Side-chain requirements of a minibinder against a Saccharibacteria four-helix bundle protein

The binder covers a helical face of its target, a four-helix bundle protein from unclassified Candidatus Saccharibacteria. On this face, a patch of aliphatic and aromatic side chains is bordered by a cluster of arginines and by a polar, partly acidic rim. All structures and binding effects described here are computed, and none has been measured.

Target sequence: MTGKIQNFTQLDAWRQSHELVLEVFRHCKKMPQYDSLKQQMERSALSITSNIAEGFGRQSFQDKKHFYIIARGSGYELLNQLIVAKDTGRLGEEEFDKLTQFSLDSTRLIHGLIRSLVKNDNTNS

Starting sequence of the 64-residue minibinder: MTLEELQGMTPNMVMTIVMMSYPDEAVDIAFEKYQVWRRDPDNPELRREFIELAHEVMEEFANQ

Computed backbone of the complex, before any changes:
């Protein structure tokens, strides 16, 4: 029984989202420093992992769910920003596909976290 | 969305639309097939099968 998840870095949702953050920052580093979309993408990506970490630390399922829903929303915001980045010539097709795949995987795992709370919780929201 | 419109999109874009706009049940169905395409992304038959499934799912869940 010593294999229980003890901190947020052990969550698959966090690990996948962290990989996404690293990839977003790596690509944004190539963008002009004054680019406002760069700043938005970096904030959205970091918000994903920040809210997963916050939710993990909360005790009630309702509080956890609240933060995981915010993390998922930041994932949707990032997906929109990736589309804009592609359509404005800031990302090539290959980079767009790669980042989008990371984003979809992150969002899917966050959805799984939310779903597990609803299944095991007496709160329906 | 028509099948022809979806056929003009990448699977990543189609999956993004499903994930952002459709219920969890629709997302579950589409994502499973999306992952099959992901394992062999240059396979045009898997691409077609995913796009067609996504279209079917979108129509099925559009009235819910």
């Amino acid at each position: 029984m010593t294999g229980k998840i003890q901190n947020f870095t052990q969550l698959d949702a966090w690990r996948q989202s962290h990989e996404l953050v690293l990839e977003v920052f790596r690509h944004c580093k190539k963008m002009p420093q004054y680019d406002s979309l760069k700043q938005q993408m970096e904030r959205s990506a970091l918000s994903i992992t920040s809210n997963i970490a916050e939710g993990f630390g909360r005790q009630s399922f309702q509080d956890k769910k609240h933060f995981y829903i915010i993390a998922r929303g930041s994932g949707y915001e990032l997906l929109n920003q990736l589309i804009v980045a592609k359509d404005t010539g800031r990302l090539g097709e290959e980079e767009f596909d790669k980042l989008t795949q990371f984003s979809l995987d992150s969002t899917r795992l966050i959805h799984g976290l939310i779903r597990s709370l609803v299944k095991n919780d007496n709160t329906n929201s | 969305m028509t099948l022809e419109e979806l056929q003009g999109m990448t699977p990543n874009m189609v999956m993004t639309i499903v994930m952002m706009s459709y219920p969890d049940e629709a997302v579950d169905i589409a994502f499973e097939k999306y992952q099959v395409w992901r394992r062999d992304p240059d396979n045009p038959e898997l691409r077609r099968e995913f796009i067609e499934l996504a279209h079917e799912v979108m129509e099925e869940f559009a009235n819910q």

In the starting model, the binder's second helix lays Met13, Met15, Thr16, Met19 and Met20 over the patch around target Tyr76, Leu79, Ile83 and Leu104. Its third helix adds Phe31 and Tyr34, pairs Asp28 with target Arg108 and Arg115, and pairs Arg38 with target Asp105. Each candidate carries substitutions in the best binder so far, called the parent sequence, and is compared with it.

1. In this binder, Met20Ile is predicted to boost binding. Methionine lies against target Tyr76 and Leu79, whereas isoleucine keeps Leu79, and binder Asn12 loses a hydrogen bond to target Asp97. These contacts do not explain the gain, although a less flexible side chain may cost less to immobilize. The candidate becomes the parent sequence.

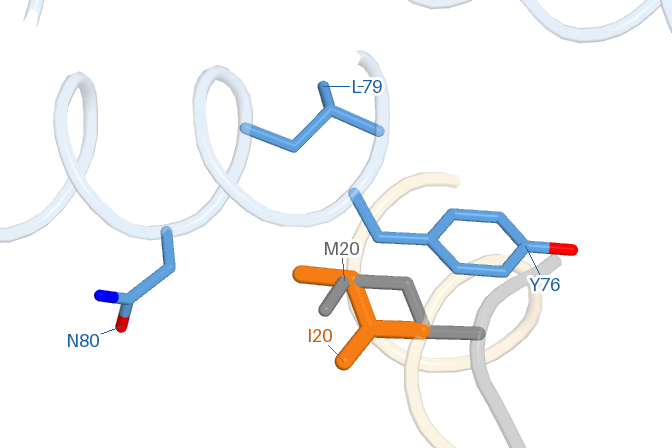
Met20Ile beside target Tyr76, Leu79 and Asn80, with the old side chain in gray, the new one in orange and target residues in blue. Each close-up shows one of several predicted models, with close polar atoms joined by dashes; a bond that most other predictions lack is treated as absent in the text.

2. Following Met15Trp and Phe31Asn, the binder is expected to hold the target far less tightly. In the parent sequence both residues touch target Leu104, and Phe31 also meets target Arg108, but the candidate cannot be placed reliably. Crowding by tryptophan, loss of the phenyl ring or both may be responsible. Neither substitution is kept.

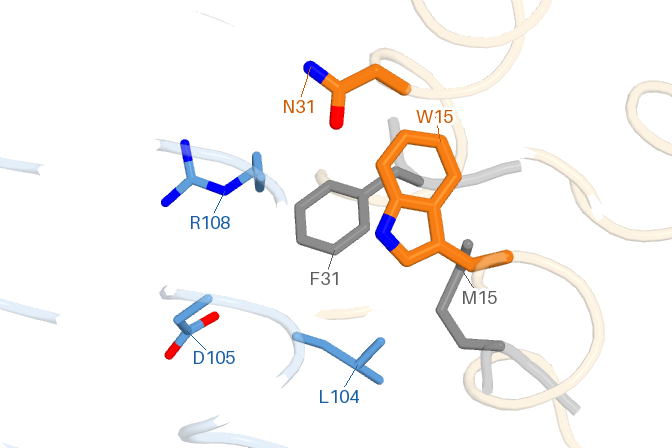
Met15Trp and Phe31Asn with target Leu104, Asp105 and Arg108.

3. The predicted consequence of Arg38Asn is greatly weakened binding. Arginine rests against target Gln101 and forms a salt bridge with Asp105, while the candidate has no dependable bound arrangement. Short, neutral asparagine probably lacks the reach and charge that suit this rim, and Arg38 stays.

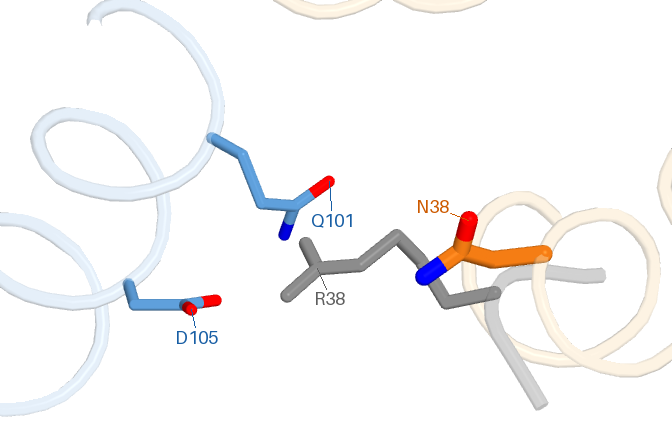
Arg38Asn with target Gln101 and Asp105.

4. With Asp28Gly and Tyr34Leu, modelled binding weakens sharply. Glycine gives up salt bridges to target Arg108 and Arg115 and a hydrogen bond to His111, and merely grazes Arg108. Leucine scarcely reaches target Leu104, on which tyrosine rests. New contacts from binder Asn12 and Asp24 apparently cannot compensate. The two effects cannot be separated here, and the pair is discarded.

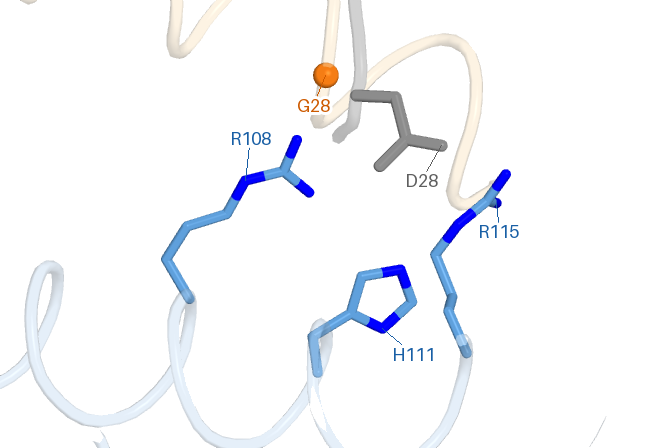
Asp28Gly with target Arg108, His111 and Arg115.

5. Incorporating Asn12Ser is predicted to reduce affinity. Serine exchanges packing against target Gln101 for a hydrogen bond to Asp97 and contact with Thr100. Elsewhere, binder Met13 leaves target Phe96 and binder Met19 leaves target Tyr76. These losses may outweigh the gains, though the contacts give no clear answer. Asn12 is retained.

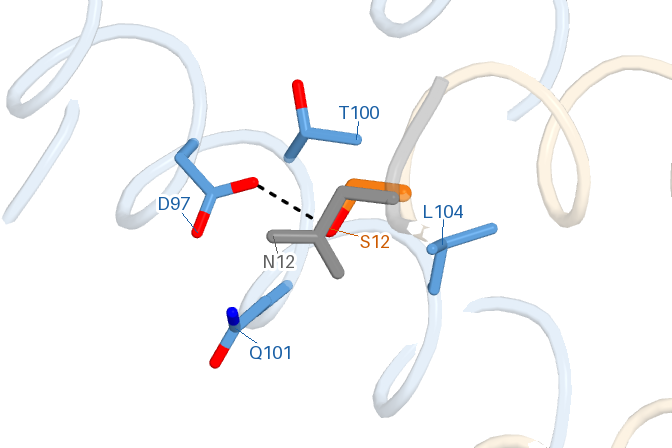
Asn12Ser with target Asp97, Thr100, Gln101 and Leu104.

6. In this binder, Thr16Ala and Asp24Glu together boost predicted binding. Threonine packs against target Leu79 and Ile83, whereas alanine only brushes the patch. At binder position 24, the salt bridge moves from target Arg72 to Arg115, and a hydrogen bond supplements the packing against target His111. The longer acid plausibly fits this basic cluster better, but alanine may also contribute. Both substitutions enter the parent sequence.

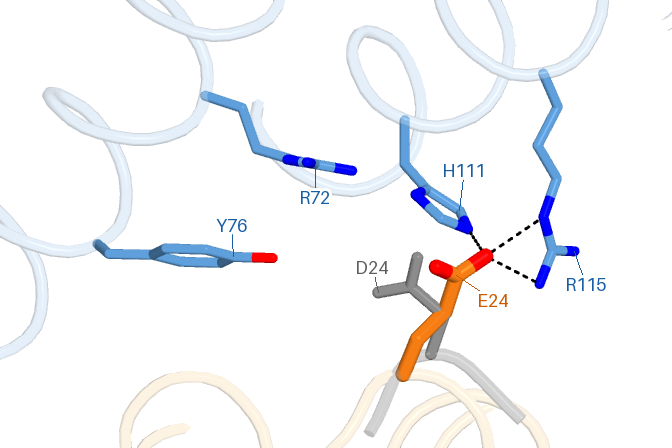
Asp24Glu with target Arg72, Tyr76, His111 and Arg115.

7. Following Asn12Leu and Asp28Glu, the candidate is expected to bind much less tightly. In the parent sequence, Asn12 hydrogen-bonds to the backbone of target Asp97 and touches Thr100 and Gln101, while Asp28 bridges target Arg108 and Arg115. No trustworthy complex emerges for the candidate. The leucine side chain cannot hydrogen-bond, and glutamate may misplace the charge, so either could be at fault. Both are dropped.

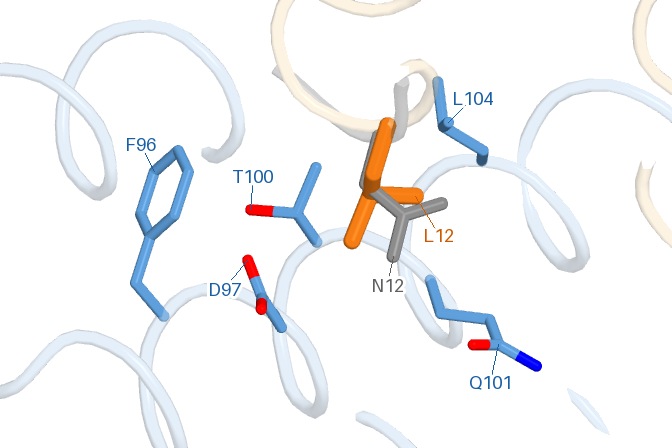
Asn12Leu with target Asp97, Thr100 and Gln101.

8. The computed consequence of Asp28Phe is weakened binding. The ring settles against target His111 and Arg115, but the aspartate's salt bridges to Arg108 and Arg115 disappear, as does the bridge from binder Glu24 to Arg115. Packing seems a poor replacement for charge pairing among these arginines, and Asp28 remains.

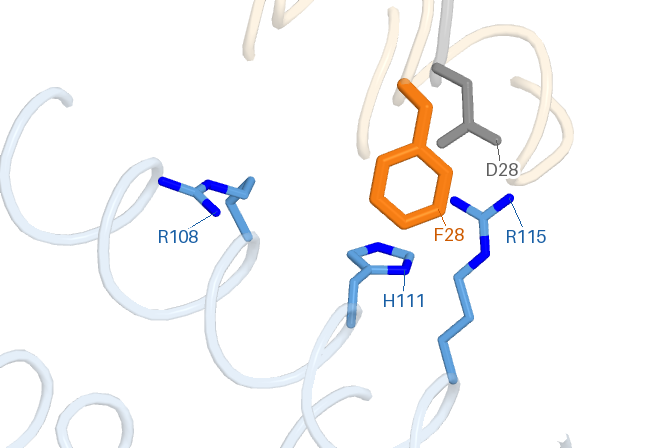
Asp28Phe with target Arg108, His111 and Arg115.

9. With Asn12Met and Met19Val, predicted binding weakens greatly. Methionine at position 12 touches target Asp97 and Thr100 without the former hydrogen bond to the backbone. Valine keeps target Tyr76 and Leu104 and gains Leu79, but falls short of Thr107 and Arg108. Lost polarity at one site or lost reach at the other could explain the decline. The parent sequence is unchanged.

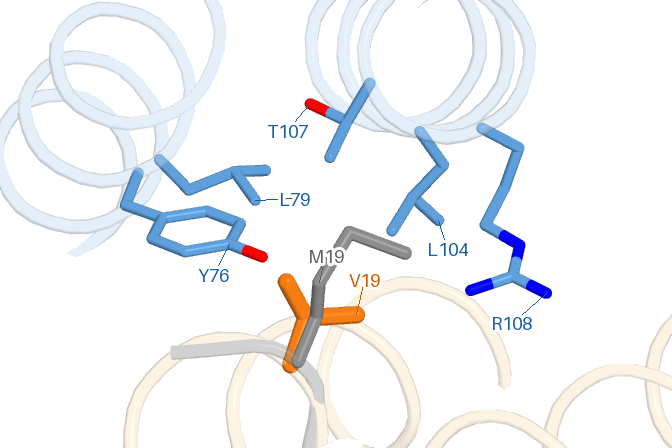
Met19Val with target Tyr76, Leu79, Leu104, Thr107 and Arg108.

10. Incorporating Tyr34Asn is expected to reduce affinity substantially. Tyrosine covers target Leu104, whereas asparagine makes no lasting contact, and binder Arg38 loses its hydrogen bond to target Gln101. A large ring appears to span the gap to Leu104, which is consistent with the marginal contact of leucine in candidate 4. Tyr34 is kept.

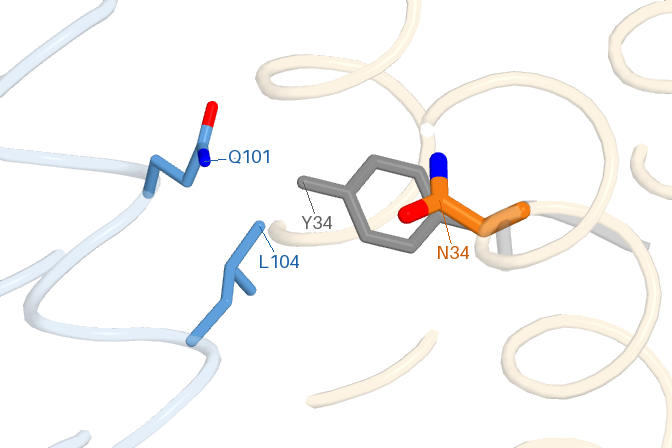
Tyr34Asn with target Gln101 and Leu104.

11. In this binder, Ile17Tyr leaves predicted binding essentially unaltered. Neither side chain engages the target consistently, which probably explains why the added bulk is tolerated. The parent sequence keeps Ile17.

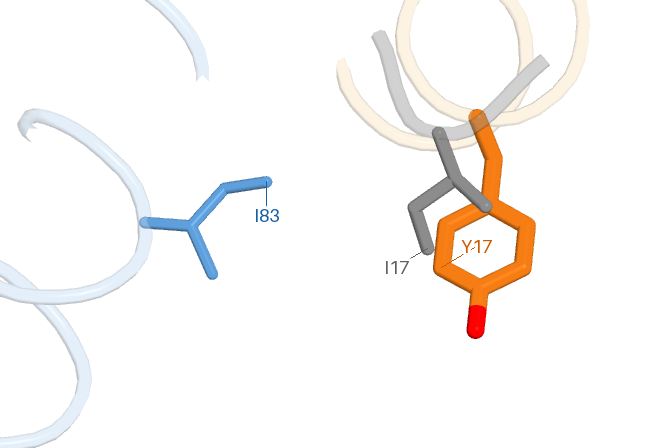
Ile17Tyr with target Ile83.

12. Following Thr10Lys and Met19Gln, the modelled complex is far less tightly bound. Lysine, in a binder loop, replaces a hydrogen bond to target Asp97 with salt bridges to Glu93 and Asp97. Glutamine keeps target Leu104 and forms a backbone hydrogen bond with Tyr76, but loses methionine's packing against Tyr76, Thr107 and Arg108. Burying an amide in the nonpolar patch may cost more than the bridges return, although neither effect is isolated. Both substitutions are set aside.

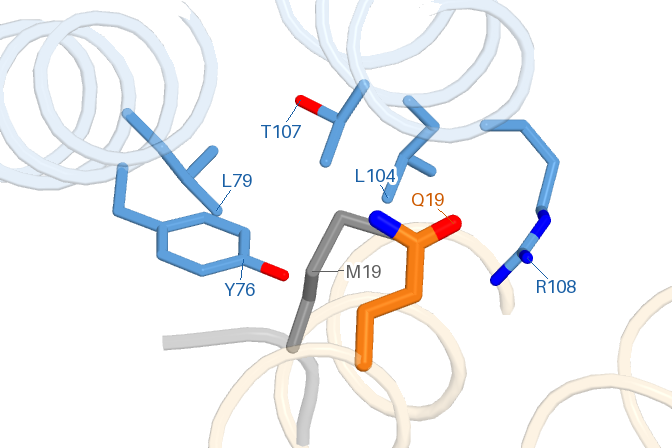
Met19Gln with target Tyr76, Leu79, Leu104, Thr107 and Arg108.

13. The predicted consequence of Thr10Ser and Met13Glu is strengthened binding. Serine preserves the hydrogen bond to target Asp97. Glutamate keeps methionine's contact with target Phe96, adds Ile83 and forms a salt bridge with Lys86, despite the like charge of nearby Asp87. Its nonpolar stem and charged tip may suit the edge of the patch, though the gain belongs to the pair. Both are carried forward.

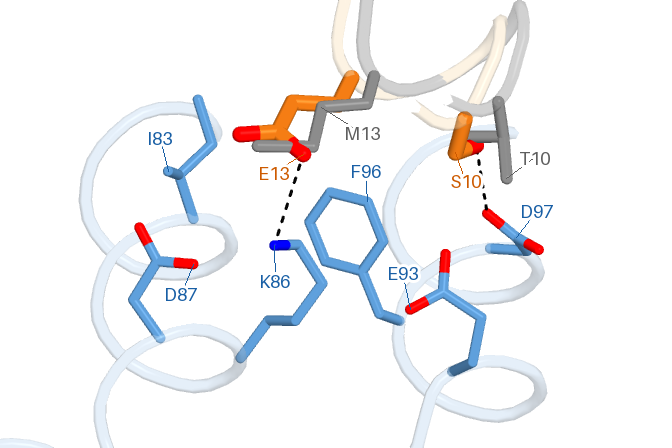
Thr10Ser and Met13Glu with target Ile83, Lys86, Asp87, Phe96 and Asp97.

14. With Met19Leu and Leu53Ala, computed binding weakens. Leucine at position 19 retains target Leu104 and Thr107 and adds Tyr76, while position 53, in the binder's fourth helix, has no stable target contact before or after. The contacts do not readily account for the result, which might reflect leucine's branched shape or looser packing within the binder. Neither substitution is adopted.

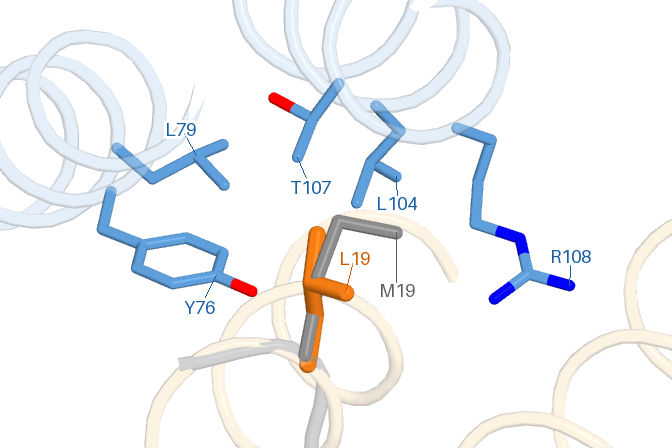
Met19Leu with target Tyr76, Leu104 and Thr107.

15. Incorporating Ala16Gly and Met19Ile is predicted to reduce affinity severely. In the parent sequence, alanine sits against target Leu79 and methionine against Leu104 and Thr107, but the candidate's placement is uncertain. Glycine may destabilize the helix, and isoleucine may lack methionine's reach. The parent sequence stands.

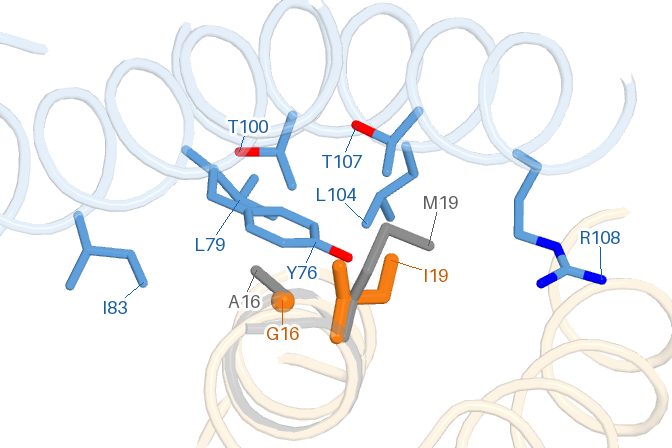
Ala16Gly and Met19Ile with target Tyr76, Leu79, Leu104 and Thr107.

16. In this binder, Arg38Pro greatly reduces predicted binding. Proline loses the salt bridge to target Asp105 and hardly meets Gln101, and it may also distort the helix. Since asparagine fares similarly here, removal of the long, positively charged side chain is the likely common cause. Arg38 is retained.

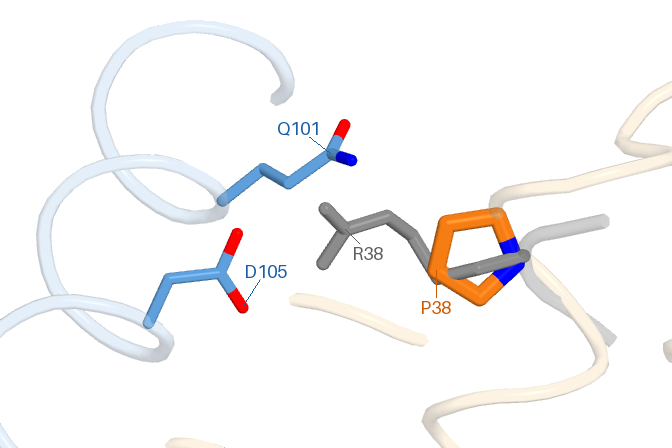
Arg38Pro with target Gln101 and Asp105.

17. Following Glu13Asp and Glu24Asp, the candidate is expected to bind less tightly. Binder Asp13 keeps target Lys86 and Phe96 but loses Ile83. Binder Asp24 still touches target His111 but loses the salt bridges to Arg72 and Arg115, and binder Ser10 no longer hydrogen-bonds to target Asp97. Because charge is conserved, side-chain length probably matters at one or both sites. The glutamates stay.

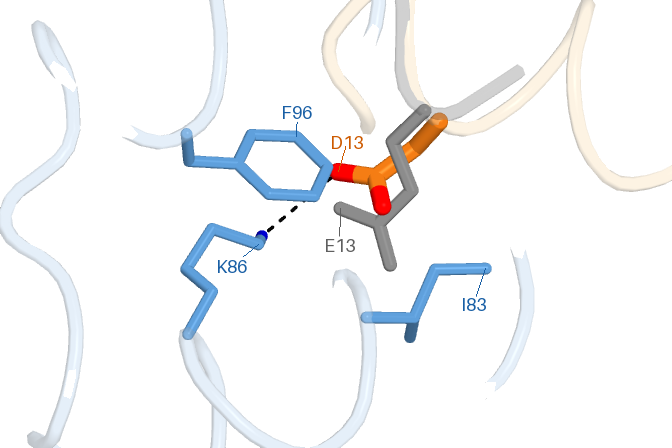
Glu13Asp with target Ile83, Lys86 and Phe96.

The best design is candidate 13, which carries Thr10Ser, Met13Glu, Thr16Ala, Met20Ile and Asp24Glu. It is predicted to bind far better than the starting sequence, and its interface is modelled with confidence.

Final sequence: MTLEELQGMSPNEVMAIVMISYPEEAVDIAFEKYQVWRRDPDNPELRREFIELAHEVMEEFANQ

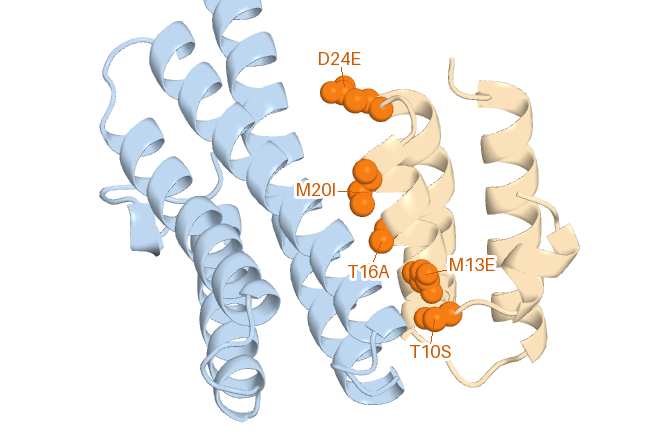
The final complex, with the target in pale blue, the binder in pale orange and the side chains that differ from the start as orange spheres.

Against this target, the predictions favor a nonpolar center surrounded by complementary charges. Binder Met15, Met19 and Tyr34 cover target Leu104, binder Ala16 and Ile20 meet target Leu79, and binder Phe31 lies along target Arg108. Single substitutions support isoleucine at position 20 and a large ring at position 34. Long, flexible methionine appears preferable at position 19, although every replacement there comes with a second substitution.

Around this center, the predictions most clearly favor binder Asp28 opposite target Arg108 and Arg115, and binder Arg38 opposite target Asp105. Paired substitutions point to glutamate at binder position 13, facing target Lys86, and at position 24, facing target Arg72 and Arg115. Near target Asp97, the favored binder residues are a small hydroxyl-bearing side chain at position 10 and asparagine at position 12. The predictions argue against removing these charges, shortening both glutamates, replacing the aromatic rings with small polar groups, or placing glycine or proline in the contacting helices.